Q: The target is a type II toxin-antitoxin system RelE/ParE family toxin from Planctomycetia.

Target sequence: MKPARLHSLAQAEIVRAVAFYNDARAGLGDEFADEVEAAIARIERHPKAAPPDRNGYRKCVVGKRFPYAIFYYEYDAHVWVASVYHSSREPDAWTDRTPETGDSN

Starting nanobody, numbered sequentially: QVQLVESGGGLVQAGGSLRLSCAASGRSLRVYATGWFRQAPGKEREFVAVVGGLLGDTDYAHSVKGRFTISRDNAKNTVYLQMNSLKPEDTAVYYCAVSEIGVRPSDFKYWGQGTQVTVSS

A model of the two together, with the target as the first chain:
């Protein structure tokens, strides 16, 4: 089991998605947050379950109801979540993100 | 858009314990950073502790590390500060604050009214 850390911009993406879903229906943002948390827990248990793409990032889909995916790197001490992003969009917005303060490889 | 109400302050003897609560309404705290700050008479407001983001990572001011514990209860939409081994220098008004984006003091936009903690020698 390898603990996850979230890029601050991935945090911001989660906040925006939660707000979007809550605006669509009260409580739906909490359901989205539940699915994201569950997906991160799966990544922590099995960080190598998804193969890396060309850029070295791995992808874990959030859930069937939400068209979002978690894009992450595996490091020695932790898993780095670079983005929580709409799974059908190009990943250009987040592929240059690097670990933030306190991270080590 | 977030309203914060602190409670749990009071008078306690040195070496004692208190638990502060910060109840939020208007928005869920689950994905935001929520922090405790304090201000003693004649001093500037200072950071105490923060619990942040979906994963609930915590950080503490050096002066309280090992004595204070921040925690979050998402079901109650409440953040707690457990204060143990209290000292007279912990006497202050304690404020709960929420940030939507970052964890720098300037990022905290929503503030409670504060709760007084007084530690007698």
């Amino acid at each position: 089991m390898k603990p996850a850390r979230l890029h601050s911009l991935a945090q911001a993406e989660i906040v925006r998605a939660v707000a979007f879903y809550n605006d669509a229906r009260a409580g739906l943002g909490d359901e989205f947050a539940d699915e994201v948390e569950a997906a991160i827990a799966r990544i922590e248990r099995h960080p190598k379950a998804a193969p890396p793409d060309r850029n070295g990032y791995r992808k874990c889909v959030v859930g069937k109801r939400f068209p979002y995916a978690i894009f992450y790197y595996e490091y020695d001490a932790h898993v780095w979540v670079a983005s929580v992003y709409h799974s059908s969009r190009e990943p250009d917005a987040w592929t240059d993100r690097t670990p933030e303060t306190g991270d080590s490889n | 858009q977030v309203q914060l109400v602190e409670s749990g302050g009071g008078l306690v003897q040195a070496g004692g314990s208190l638990r502060l609560s910060c109840a939020a309404s208007g928005r869920s705290l689950r994905v935001y950073a929520t922090g405790w700050f304090r201000q003693a008479p004649g001093k500037e407001r200072e950071f105490v502790a923060v619990v942040g983001g979906l994963l609930g990572d915590t950080d503490y001011a050096h002066s309280v590390k090992g004595r204070f514990t921040i925690s979050r209860d998402n079901a109650k939409n409440t953040v707690y500060l457990q204060m143990n081994s209290l000292k007279p220098e912990d006497t202050a008004v304690y404020y709960c604050a929420v940030s939507e984006i970052g964890v720098r003091p300037s990022d905290f936009k929503y503030w409670g009214q504060g709760t007084q903690v007084t530690v007698s020698s």

A: Every structure and binding outcome here is computed, not measured.

Q: The nanobody's D57, in CDR2, has no steady target contact. Is predicted binding lower or higher after D57R?

A: Neither; essentially the same. R57 hydrogen-bonds to the backbone of target A4 but sits near the target's positive R5, so attraction and repulsion may cancel. The starting design remains the template.

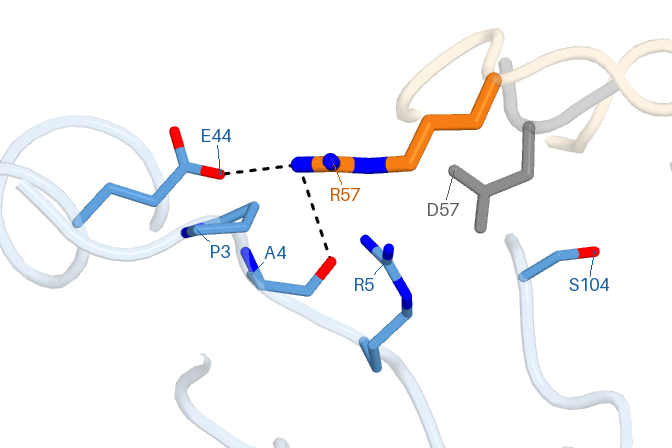
D57R near target A4 and R5, with the old side chain gray, the new orange and target residues blue. The close-ups each come from a single predicted structure, whose polar contacts are dashed; only those that persist from model to model count as bonds in the text.

Q: Binder S28 grazes target D30, while A33 in CDR1 and G102 in CDR3 make no steady contact. Would the predictions prefer S28D/A33D/G102P over the template?

A: No, it fares far worse, with no reliable bound structure. Added negative charge or a stiffened CDR3 could be responsible.

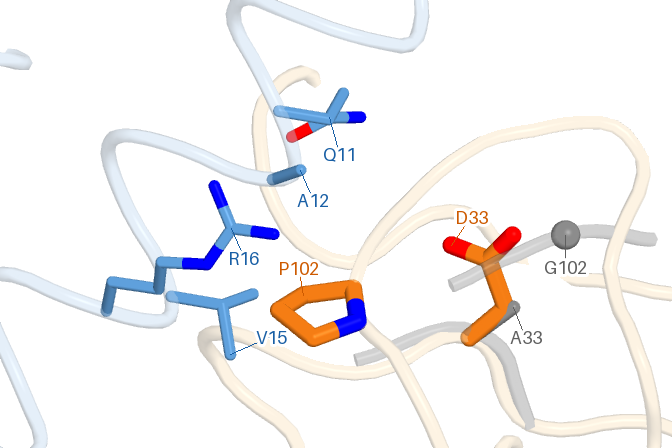
G102P and A33D with target Q11, A12, V15 and R16.

Q: CDR2's G53 brushes target Q11. With G53Q, is the binder predicted to become less sticky?

A: Yes, much less, and it cannot be placed with confidence. The loop may need glycine's small size or backbone freedom.

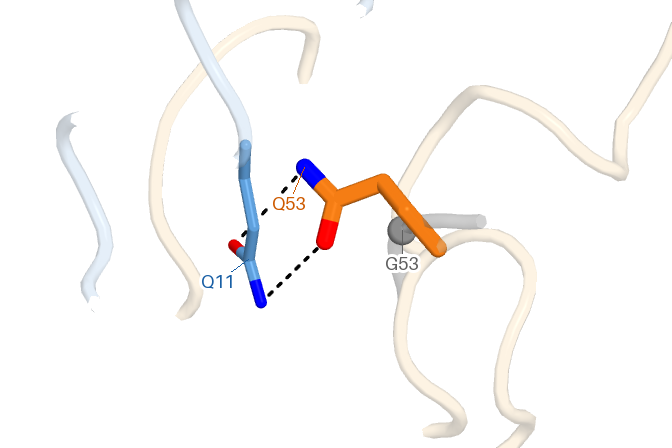
G53Q beside target Q11.

Q: Does A33N, at that non-contacting CDR1 position, compromise predicted recognition?

A: No, recognition improves, and this becomes the template. N33 has no steady contact either, so the contacts don't explain the gain.

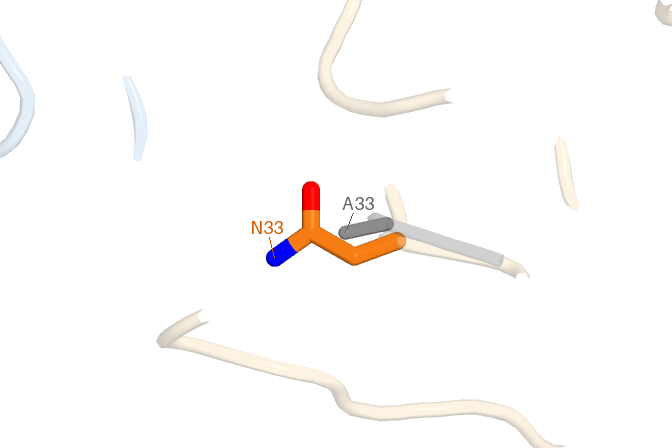
A33N in the nanobody.

Q: Is predicted binding lower or higher after G53P replaces the glycine by target Q11?

A: Lower. P53 rests against Q11, which gains hydrogen bonds from binder N33 and E100. However, binder L54 loses target V36, and L55 loses A4 and L6. Proline probably bends the loop away from its hydrophobic contacts.

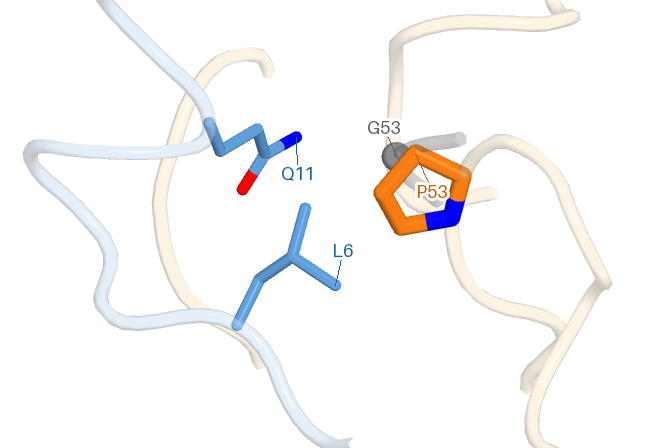
G53P with target L6 and Q11.

Q: In CDR1, V31 touches target I14 and V15, and Y32 touches V15. CDR2's L54 lies against target I14, V36 and E37. Would V31A/Y32H/L54P be preferred for engaging the target?

A: No, the template is predicted to bind far better, and no convincing complex emerges. Shrinking side chains on this hydrophobic helical face is a plausible cause, though no single replacement can be blamed.

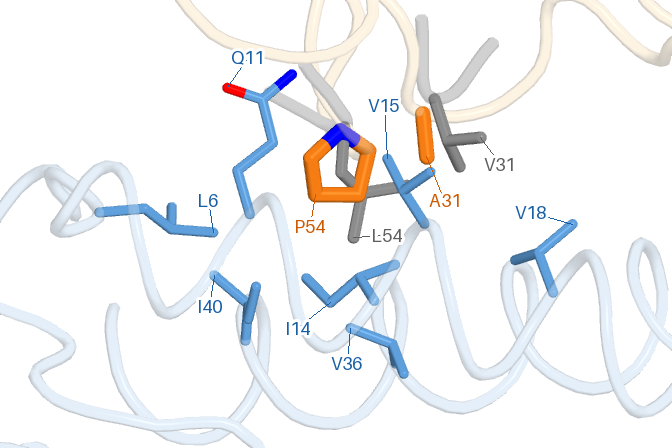
L54P and V31A with target I14, V15, V36 and I40.

Q: L54S changes only that leucine. Does the modelled binder become less sticky?

A: Yes, much less, with no dependable binding position. Serine is probably too small and polar to cover target I14 and V36.

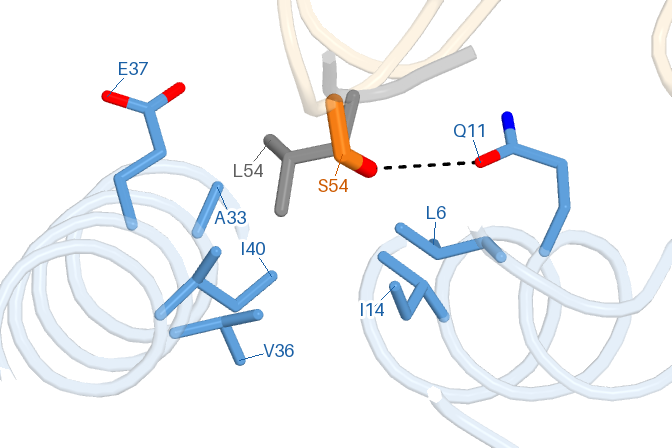
L54S with target I14, V36 and E37.

Q: Does V31I, replacing the valine against target I14 and V15, compromise predicted recognition?

A: No, recognition is unaffected. I31 touches target V15 and V18, and its backbone hydrogen-bonds to Q11. It seems to trade one hydrophobic contact for another, and the template keeps valine.

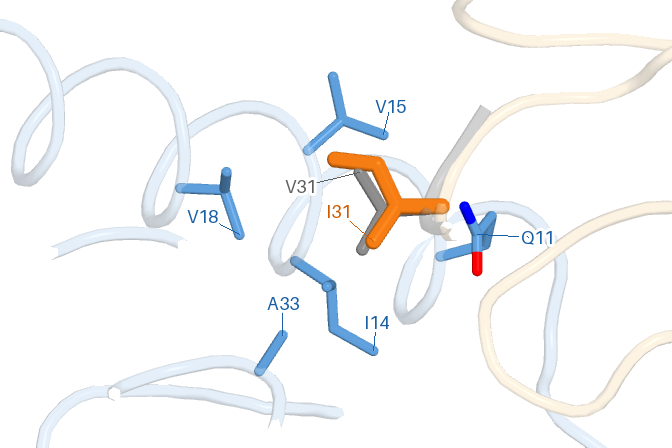
V31I with target Q11, I14, V15 and V18.

Q: S28P/G53L/L54K replaces the light contacts with target D30 and Q11, plus the leucine against I14, V36 and E37. Is predicted binding lower or higher?

A: Far lower, without a trustworthy pose. Crowding at 53 and a charge in the hydrophobic site at 54 are both suspects.

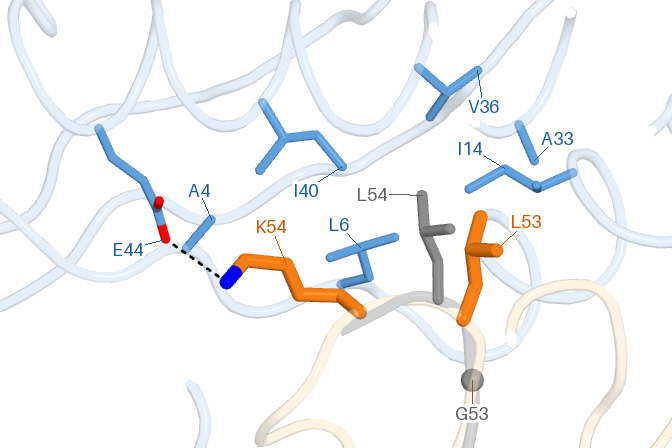
L54K and G53L with target L6, I14, V36 and I40.

Q: Binder Y32 leans on target V15. Would the predictions prefer Y32P?

A: No; neither binds better, so tyrosine stays. P32 still touches V15, although binder L55 loses target I40. The aromatic ring appears dispensable.

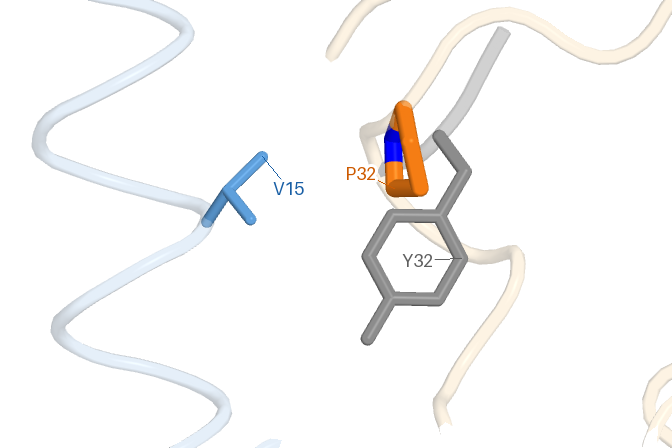
Y32P beside target V15.

Q: With L54T in place of the leucine on target I14, V36 and E37, is the binder expected to become less sticky?

A: Yes, less sticky. T54 hydrogen-bonds to target Q11 through both backbone and side chain, but leucine's packing is gone, and binder V31 loses target V15. Polar bonds apparently cannot make up for hydrophobic bulk here.

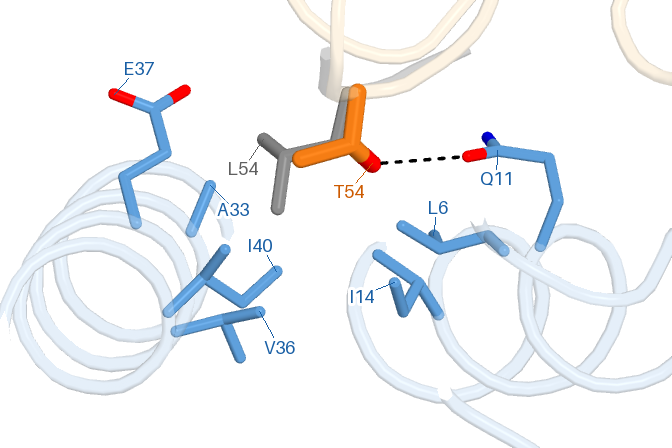
L54T with target Q11, I14, V36 and E37.

Q: Binder Y32 contacts target V15, CDR3's E100 just grazes it, and CDR2's L55 nestles against target A4, L6 and I40. Does Y32K/L55W/E100L compromise predicted recognition?

A: Yes, severely, leaving no credible complex. Tryptophan may overfill the leucine's site, but the other replacements could contribute.

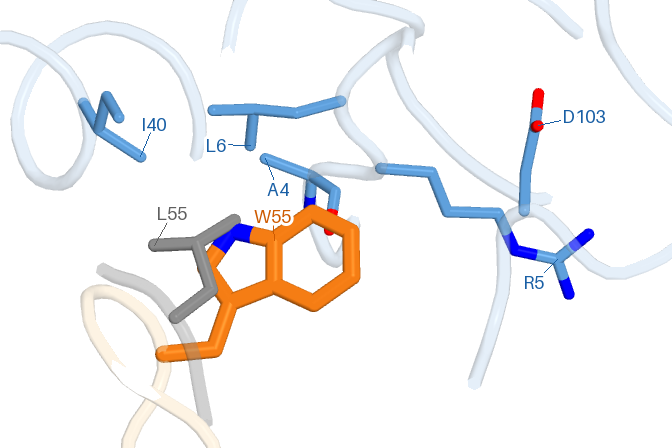
L55W with target A4, L6 and I40.

Q: CDR3's I101 sits against target A12. Is predicted binding lower or higher after I101S?

A: Higher, and the template now carries A33N/I101S. S101 touches target S8, while binder E100 packs against V15 and forms a backbone-to-backbone hydrogen bond with A12. The smaller residue may let the loop settle closer to the helix.

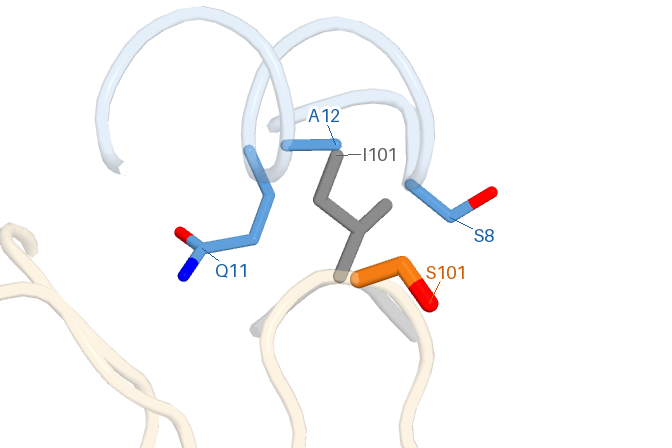
I101S with target S8, Q11 and A12.

Q: In this template, V31 contacts target Q11, I14, V15 and V18, L54 contacts V36 and E37, and E100 contacts A12 and V15. Would V31M/L54M/E100Q be preferred?

A: No, it is predicted to bind far worse, and its placement is uncertain. Flexible methionines may fit less snugly than branched side chains, but their effect cannot be separated from E100Q's.

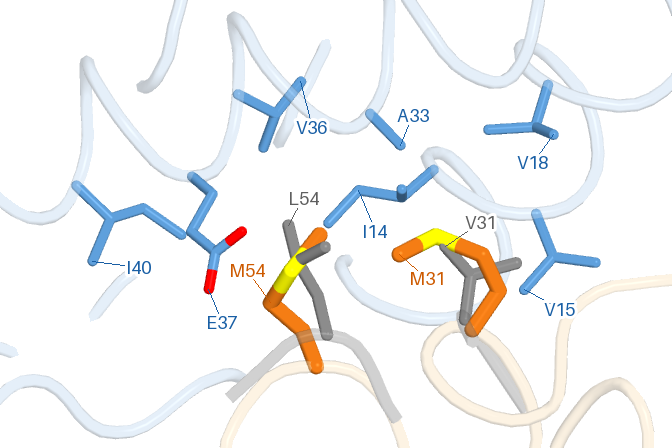
V31M and L54M with target I14, V15, V18 and V36.

Q: Binder N33 now skims target Q11. Does N33D make the modelled binder less sticky?

A: Yes, much less. D33 makes no steady contact, binder E100 loses target A12 and V15, and binder R30 loses a salt bridge to target D30. Aspartate resembles asparagine in shape, so its charge probably unsettles the loops.

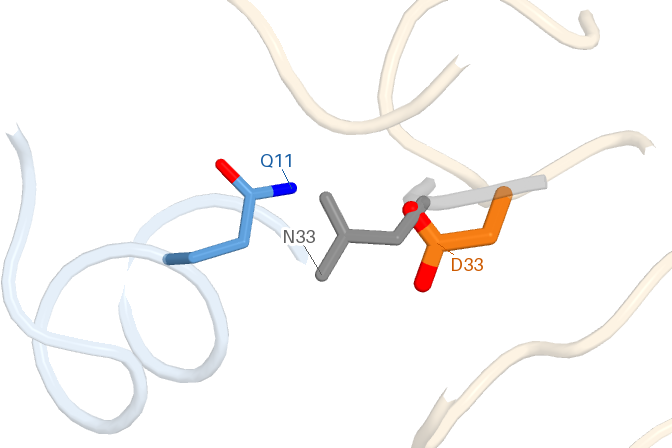
N33D beside target Q11.

Q: CDR1's R30 forms salt bridges with target D30, D34 and E37, hydrogen-bonds to D30's backbone and lies against target A33. Does R30A compromise predicted recognition?

A: Yes, severely. Alanine keeps none of those contacts and the binder shifts, with L54 gaining contacts but E100 losing target A12 and V15. Arginine likely anchors the binder on this acidic patch.

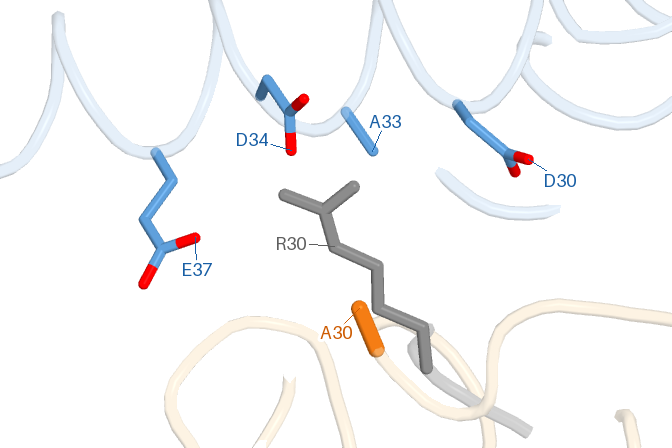
R30A with target D30, A33, D34 and E37.

Q: Binder L55 touches target A4, L6 and I40. Is predicted binding lower or higher after L55M?

A: Lower. M55 keeps L6 and I40 but loses A4. Binder R30 also lets go of target D30, and E100 loses its bond to A12. Leucine's branched shape seems to seat the binder better.

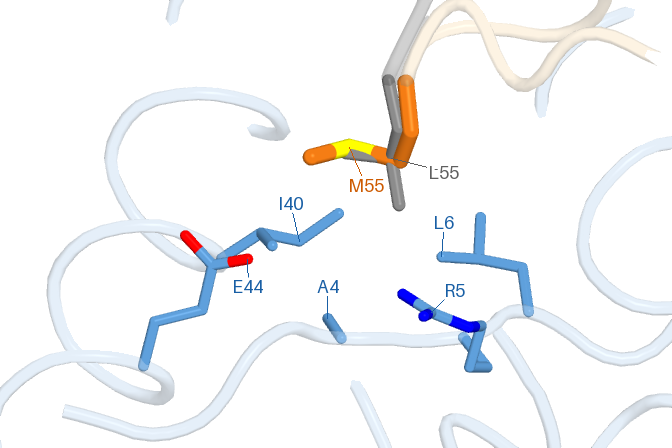
L55M with target A4, L6 and I40.

Q: In the current template, CDR1's S28 and CDR2's V51 and D57 all lack steady contacts. Would the predictions prefer S28T/V51F/D57R?

A: Yes, it is expected to bind better and becomes the template. T28 lightly touches target V18, N22 and D30, F51 has no steady contact, and R57 meets target N105 despite the like charge of nearby R5. Binder R27 gains target A19, and V103 gains S104. This wider footprint may help, but no replacement can take the credit, and D57R alone was neutral earlier.

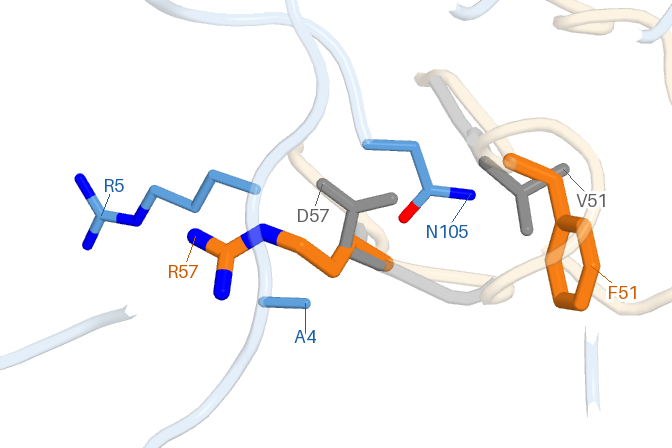
D57R and V51F with target A4, R5 and N105.

Q: Which design is best overall?

A: The one carrying S28T/A33N/V51F/D57R/I101S. It is predicted to bind far better than the start, with a confidently modelled interface.

Final sequence: QVQLVESGGGLVQAGGSLRLSCAASGRTLRVYNTGWFRQAPGKEREFVAVFGGLLGRTDYAHSVKGRFTISRDNAKNTVYLQMNSLKPEDTAVYYCAVSESGVRPSDFKYWGQGTQVTVSS

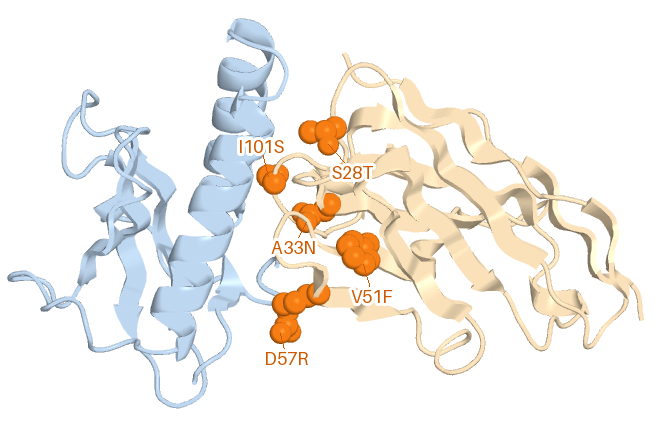
The final complex, target pale blue and binder pale orange, with side chains changed from the start as orange spheres.

Q: What does this target want from a binder?

A: The predictions favor a charged anchor beside branched hydrophobic side chains. Binder R30 pairs with target D34 and E37, and R27 adds a salt bridge to D23. Leucine at binder position 54 covers target V36 and E37, and leucine at 55 fits against A4, L6 and I40. Valine or isoleucine at 31 suits the helix around target V15, while 32 accepts tyrosine or proline.

Around that core, they favor glycine at 53, neutral asparagine at 33 and a small serine at 101, with E100 lying against target A12 and V15. They disfavor removing R30, aspartate at 33, glutamine or proline at 53, small polar residues at 54 and methionine at 55.